Biochemist: The target is a bacterial ester cyclase, possibly a single domain of it: MNAKDLVATYIEEVWNCGNLAALSDLTAPGFTYHLGGQPPRDLAGMEQFLAGTREAFPDWRVTVESIVGNESLVAVRWSGEVTHLGLFHGAPATGKKVSVSGINLYRIEGGKVAQEWEQMDSLGMLGQLGILPT

The starting nanobody is: EVQLQASGGGFVQPGGSLRLSCAASGSDISKYNIGWFRQAPGKEREFVSAIFNFFDEFSYYADSVKGRFTISRDNSKNTVYLQMNSLRAEDTATYYCAPLELGTDGVKVDYWGQGTQVTVSS

Modelled complex:
Amino acid sequence: MNAKDLVATYIEEVWNCGNLAALSDLTAPGFTYHLGGQPPRDLAGMEQFLAGTREAFPDWRVTVESIVGNESLVAVRWSGEVTHLGLFHGAPATGKKVSVSGINLYRIEGGKVAQEWEQMDSLGMLGQLGILPT
Amino acid sequence: EVQLQASGGGFVQPGGSLRLSCAASGSDISKYNIGWFRQAPGKEREFVSAIFNFFDEFSYYADSVKGRFTISRDNSKNTVYLQMNSLRAEDTATYYCAPLELGTDGVKVDYWGQGTQVTVSS
Repeated sequence: MNAKDLVATYIEEVWNCGNLAALSDLTAPGFTYHLGGQPPRDLAGMEQFLAGTREAFPDWRVTVESIVGNESLVAVRWSGEVTHLGLFHGAPATGKKVSVSGINLYRIEGGKVAQEWEQMDSLGMLGQLGILPT
Repeated sequence: EVQLQASGGGFVQPGGSLRLSCAASGSDISKYNIGWFRQAPGKEREFVSAIFNFFDEFSYYADSVKGRFTISRDNSKNTVYLQMNSLRAEDTATYYCAPLELGTDGVKVDYWGQGTQVTVSS
């Protein structure tokens, strides 16, 4: 499986399906997940993050809009529409459908995802949820 | 439960600067979204600025203060600051800092502490 196919599979199984067995199988030892400026998460931290995301947005699903890279480094532009149906940073479910988008970069090592960096439109998402002050 | 104390107000001429402090006790300020609000006599309390800690730390400003005010956090001092530059007479108000709770209708503030007075006058 080439690097782009690995990353597409990872996004579908891990992010879109919440498949924790796939998360373990598709990641390298020492895997780290990086969201913006937050401290990096190891595999256990990534599992907790995915659970929280799906609690807040049970329909979490993203589309790969663009995918470029080589056998060691892959970049993905993604987007989706998700529904705020659970607790999110202390905010009770609003029922609002929001558009989300971002770019992730993946380092590939030994046919596995070794690192994932994510930048997403946090201001746009929070604005749509109506939780920014006016 | 975090407790916040606003301070640093005073008298300043138009075009001048002040730095307000929002010092936390009882908890780590880095775990909270912190907002500054202000209330002029006879007016409703209005939003000024906030520092959020969601996916990344980011700052958010009311249109009336963008480019003039800067919010920042110093975790070593357990304090959020509001640097106010290019002050105008209409910035005269009592300024309050508060932890922001997220609700279905946006942010809410459960408790208002004591404010700090800022007076901009020649």

Structural biologist: All structures and outcomes here come from computation, and none from experiment.

Biochemist: Numbering each chain sequentially, would you classify binding with the nanobody edits F52->V and D56->W as increased, decreased or unchanged?

Structural biologist: Decreased, by prediction. In the parent sequence, CDR2's F52 lies against target L132 and P133, while D56 meets target G36 and hydrogen-bonds to the G37 backbone. The variant has no reliable placement. Valine may be too short or tryptophan too bulky, but their effects can't be separated.

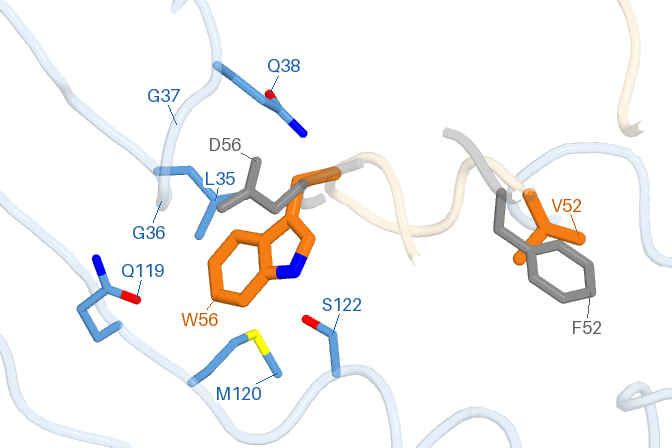
D56->W and F52->V near target G36, G37 and Q38, with old side chains gray, new ones orange and target residues blue. These views use one predicted model apiece and draw its polar contacts as dashes; a bond that most other predictions lack is treated as absent in the text.

Biochemist: What do F55->L and L102->G do to the strength of the complex?

Structural biologist: They are predicted to weaken it. F55 in CDR2 nestles among target L35, F88, M120, S122 and M125, and L102 in CDR3 touches target H89, A91 and I131. Both edits remove nonpolar surface, which may be why the variant finds no convincing fit.

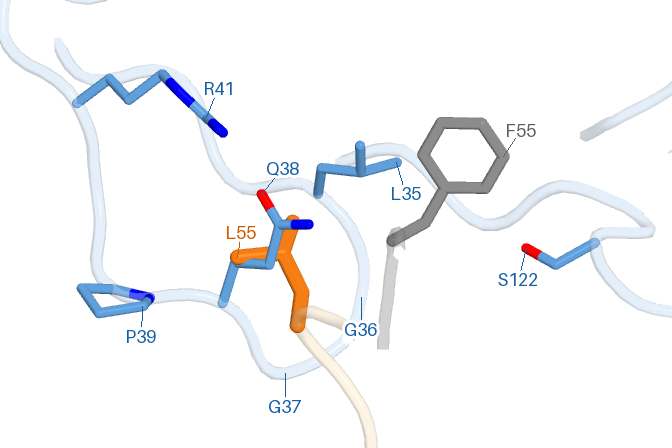
F55->L laid onto the earlier design's pose, near target L35, Q38 and S122.

Biochemist: Is T104->D something I'd regret ordering?

Structural biologist: Probably; predicted binding gets worse. CDR3's T104 only grazes target P92, A93 and T94, yet with aspartate the docking becomes uncertain. A charge may be unwelcome there, though such faint contacts explain little.

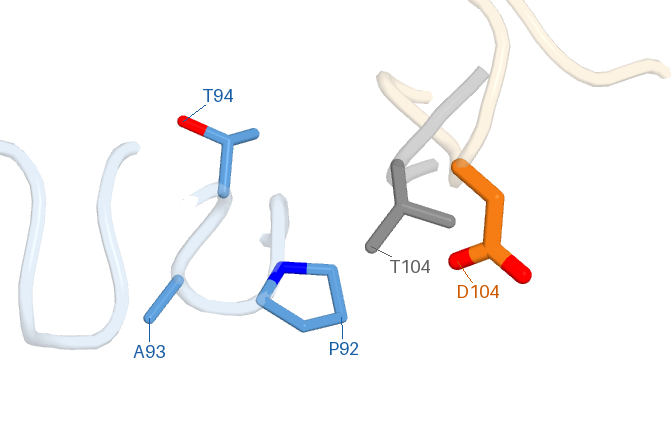
T104->D laid onto the earlier design's pose, beside target P92, A93 and T94.

Biochemist: Is the L102->F variant likely to gain or lose affinity?

Structural biologist: Likely to gain, by prediction. Phenylalanine keeps target A91 and I131 and trades H89 for L126, while binder F55 loses target S122. The larger ring plausibly fills this hydrophobic patch better. This becomes the parent sequence.

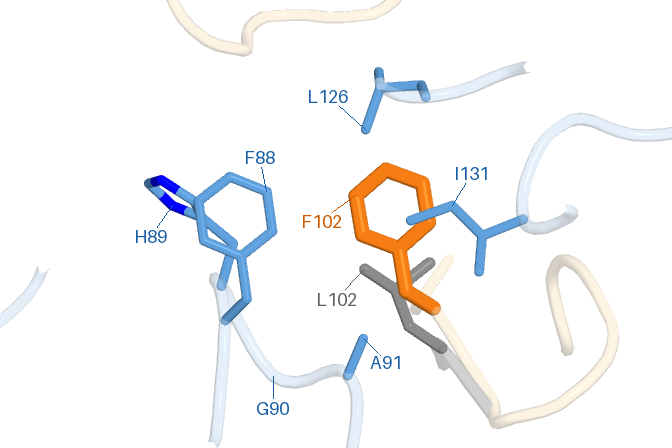
L102->F among target H89, A91, L126 and I131.

Biochemist: How's binding affected by F58->I with T104->S?

Structural biologist: Positively, in the model, and both carry forward. In CDR2, F58 covers target L123, L126 and L132, whereas isoleucine sits against S122 and L123. Serine keeps threonine's contact with target P92. A compact hydrophobic residue may suit 58, but neither edit can claim the gain alone.

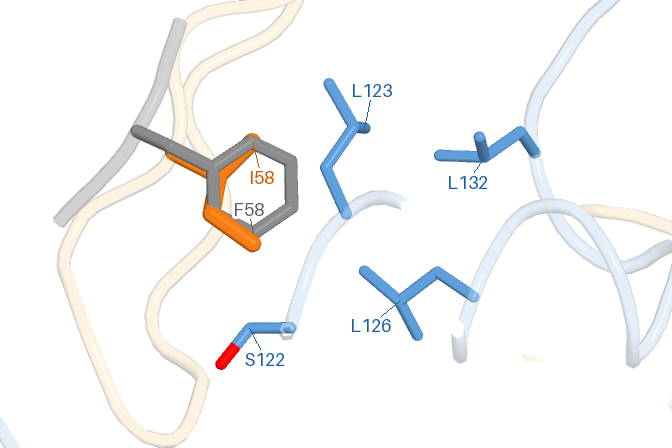
F58->I beside target S122, L123, L126 and L132.

Biochemist: How would you classify the effect of I58->T with S104->G?

Structural biologist: Predicted binding is greatly decreased. The parent sequence has I58 on target S122 and L123, and S104 on target P92; the variant has no trustworthy pose. Threonine brings a hydroxyl toward a leucine, and glycine may loosen CDR3, so either could be responsible.

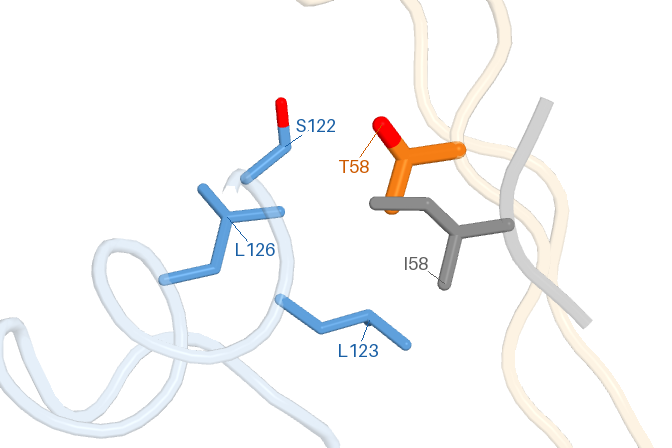
I58->T near target S122, L123 and L126.

Biochemist: What do D56->G, G103->E and K108->R do to the complex?

Structural biologist: They strengthen it in the prediction, and all enter the parent sequence. Glycine gives up the hydrogen bond to target G37 and just skims L35, G36, Q38 and S122. In CDR3, 103 stays marginal and 108 stays clear of the target. Binder F52, F54 and F55 gain target L126, L129 and T53 respectively, while F54 and F55 leave H89 and F54 leaves S122. Glycine may let CDR2 resettle, though it isn't tested alone.

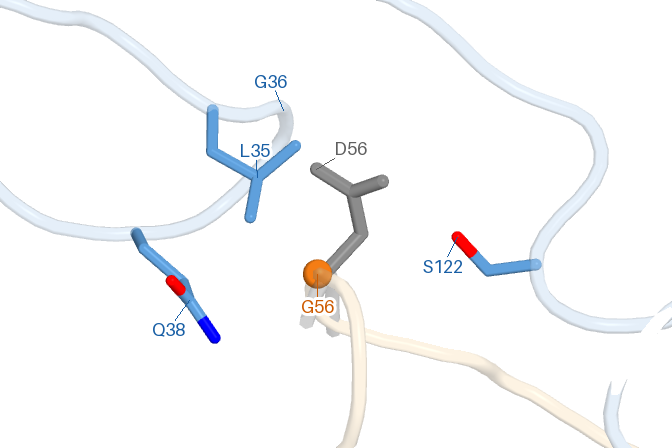
D56->G, with the old binder laid onto the new pose, near target L35, G36, Q38 and S122.

Biochemist: Would I regret ordering F54->V with S104->Y?

Structural biologist: Probably; computed binding is worse. CDR2's F54 contacts target F88, M125, L126 and L129. Valine loses M125 and L129, though it gains H89 and a hydrogen bond from its backbone to S122. Tyrosine rests on target T94, which serine only brushes. I suspect the lost hydrophobic coverage outweighs these gains.

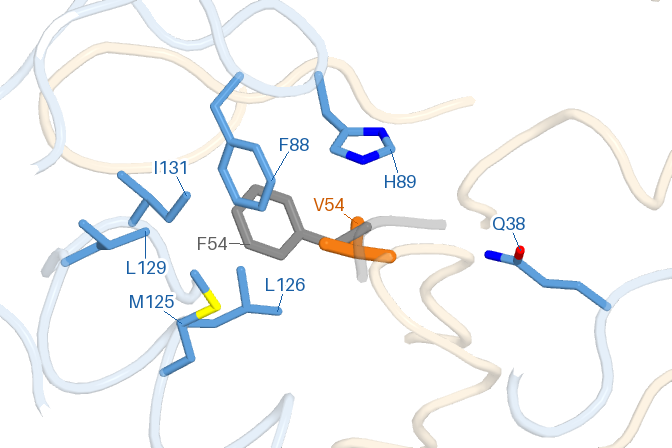
F54->V among target F88, H89, M125, L126 and L129.

Biochemist: Should I29->V gain or lose affinity?

Structural biologist: Likely neither; predicted affinity holds. This CDR1 position makes no lasting target contact with either side chain, so the parent sequence keeps isoleucine.

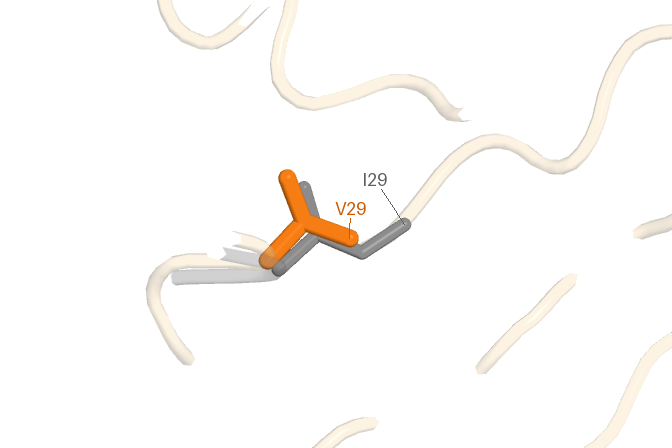
I29->V, with no target residue close enough to draw.

Biochemist: How's binding affected by G56->I, S59->D and S104->Y?

Structural biologist: Very negatively, by prediction. Isoleucine presses on target L35, Q38 and S122, which glycine only skims. Aspartate loses CDR2 serine's faint touch on target L123, and 104 stays peripheral. Binder F54 and F55 return to target H89, with F54 losing L129 and F55 losing F49 and T53. Bulk at 56 may push the rings out of position, although the other edits could contribute.

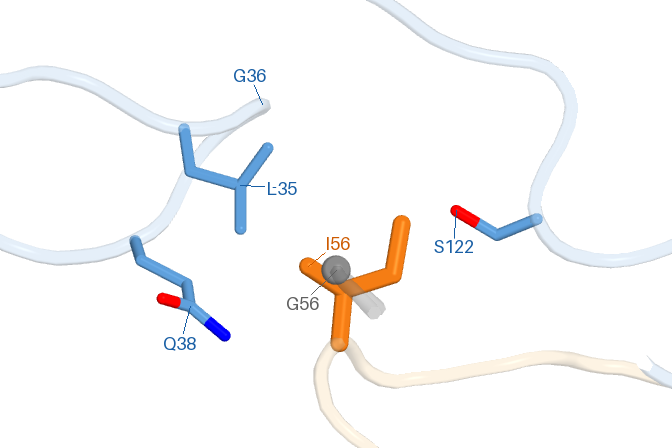
G56->I beside target L35, G36, Q38 and S122.

Biochemist: Is binding increased, decreased or unchanged with E103->I and D105->N?

Structural biologist: Essentially unchanged in the model, so the parent sequence stays. Before and after, 103 lightly touches target P92 and I131, and 105 does the same at G130 and I131. Neither negative charge seems essential at this edge of CDR3.

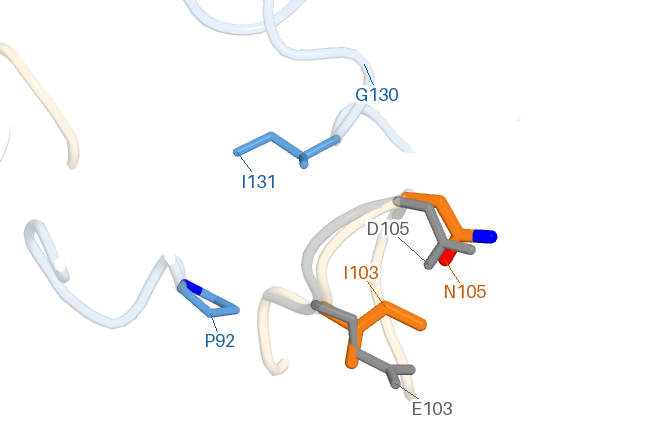
E103->I and D105->N near target P92, G130 and I131.

Biochemist: What do S59->I, F102->Y and G106->F do to the strength of the complex?

Structural biologist: They weaken the modelled complex greatly, leaving no dependable pose. In the parent sequence, F102 lies against target G90, A91, L126 and I131, while S59 grazes target L123 and G106 grazes G130 and I131. A hydroxyl in that nonpolar patch could be costly, as could bulk at the other positions.

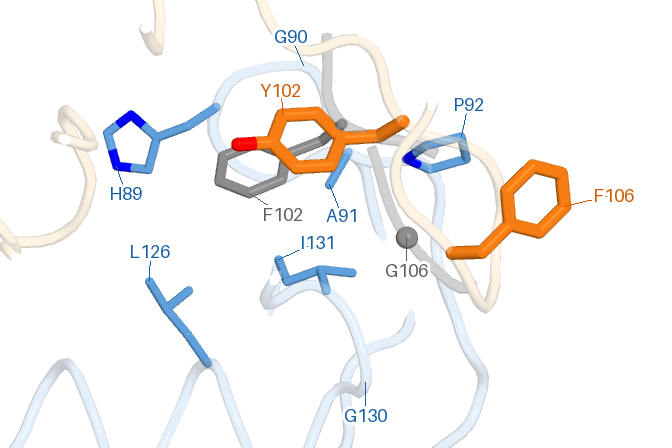
F102->Y and G106->F near target A91, L126, G130 and I131.

Biochemist: Are F54->Y and V107->F edits I'd regret ordering?

Structural biologist: Probably; predicted binding gets much worse. Tyrosine keeps target F88, M125, L126 and L129, adding A91 and a hydrogen bond from its backbone to S122. CDR3's 107 touches target P133 either way, and binder F55 trades target L35 for F57. These contacts don't explain the drop, though burying a hydroxyl might.

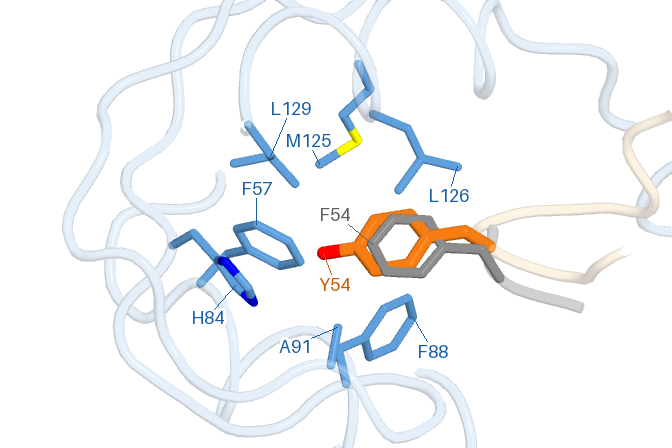
F54->Y among target F88, A91, M125, L126 and L129.

Biochemist: Is the variant with F52->L and N53->L likely to gain or lose affinity?

Structural biologist: It is expected to gain, and becomes the parent sequence. L52 retains target L126 and P133, while neighbouring 53 loses a slight touch on target Q38 and still brushes H89. Framework F47 gains target T134, F54's backbone hydrogen-bonds to target S122, and F55 trades target L35 for F57. The benefit may come indirectly, from how CDR2 seats itself.

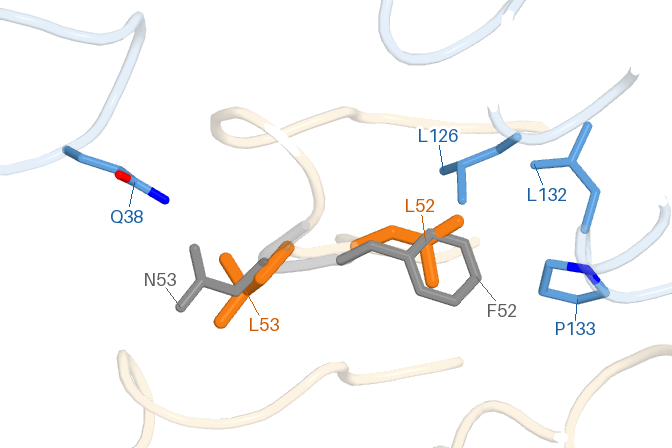
F52->L and N53->L near target Q38, L126, L132 and P133.

Biochemist: How's binding affected by A50->F with F54->M?

Structural biologist: Negatively, by a large predicted margin. At the base of CDR2, phenylalanine reaches target L132 and P133, where alanine hardly meets P133, but binder L52 loses target L126 and P133. Methionine touches only target H89 and L126, surrendering F88, A91, M125, L129 and the S122 hydrogen bond. Crowding at 50 and the missing ring at 54 may both matter.

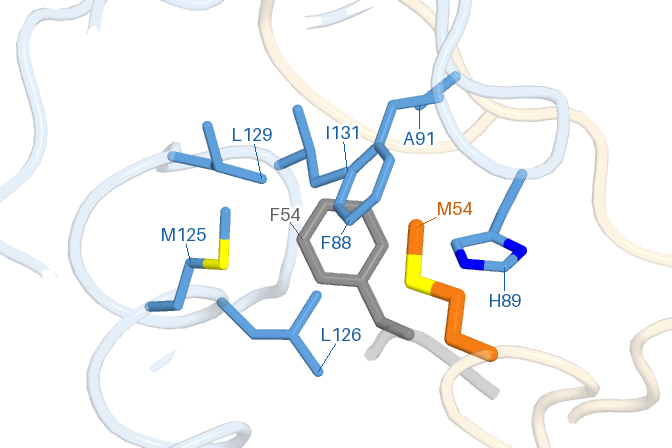
F54->M among target F88, H89, M125, L126 and L129.

Biochemist: How would you classify the effect of G106->Y on binding?

Structural biologist: Decreased, by prediction. Like glycine, tyrosine makes only glancing contact with target G130 and I131, and binder F55 loses target F57. The local contacts offer no clear cause; CDR3 may need glycine's flexibility here.

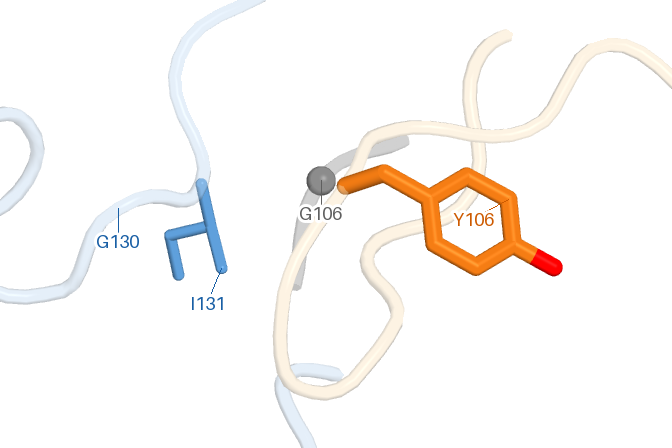
G106->Y beside target G130 and I131.

Biochemist: Which design comes out best overall?

Structural biologist: The one carrying F52->L, N53->L, D56->G, F58->I, L102->F, G103->E, T104->S and K108->R. It has a confidently modelled interface and is predicted to bind far better than the start.

Its sequence is: EVQLQASGGGFVQPGGSLRLSCAASGSDISKYNIGWFRQAPGKEREFVSAILLFFGEISYYADSVKGRFTISRDNSKNTVYLQMNSLRAEDTATYYCAPLEFESDGVRVDYWGQGTQVTVSS

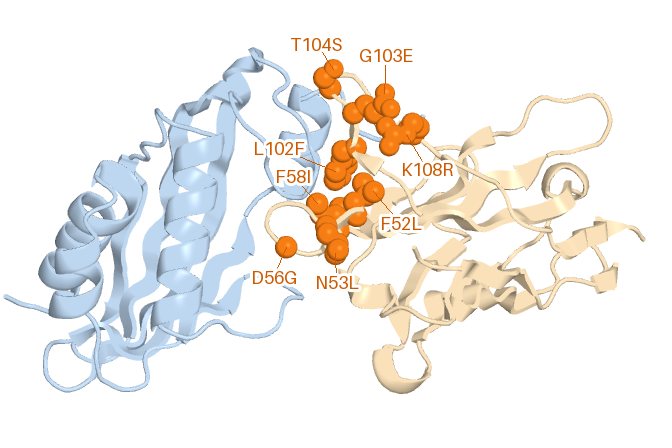
The whole final complex, with the target pale blue, the binder pale orange and side chains that differ from the start as orange spheres.

Biochemist: What does this target want from a binder?

Structural biologist: The predictions favor a largely hydrophobic surface led by phenylalanines. Binder F54 covers target F88, A91, M125, L126 and L129. F55 sits among target F49, T53, F57, W60, F88, M120 and M125, and both residues hydrogen-bond through their backbones to target S122. Binder F102 covers target A91, L126 and I131, and is the only improvement traced to a single edit.

Around them, the favored design has aliphatic side chains at 52 and 58, and glycine at 56, next to E57, whose backbone hydrogen-bonds to that of target G36. Binder L52, V107 and framework F47 and Y60 gather around target P133.

The predictions disfavor aspartate at 104 and tyrosine at 106. Less certainly, because these come paired with other edits, they argue against shrinking 54, 55 or 102, adding a hydroxyl at 54, 58 or 102, and putting bulk at 50 or 56. Binder positions 29, 103 and 105 appear tolerant of the changes tried.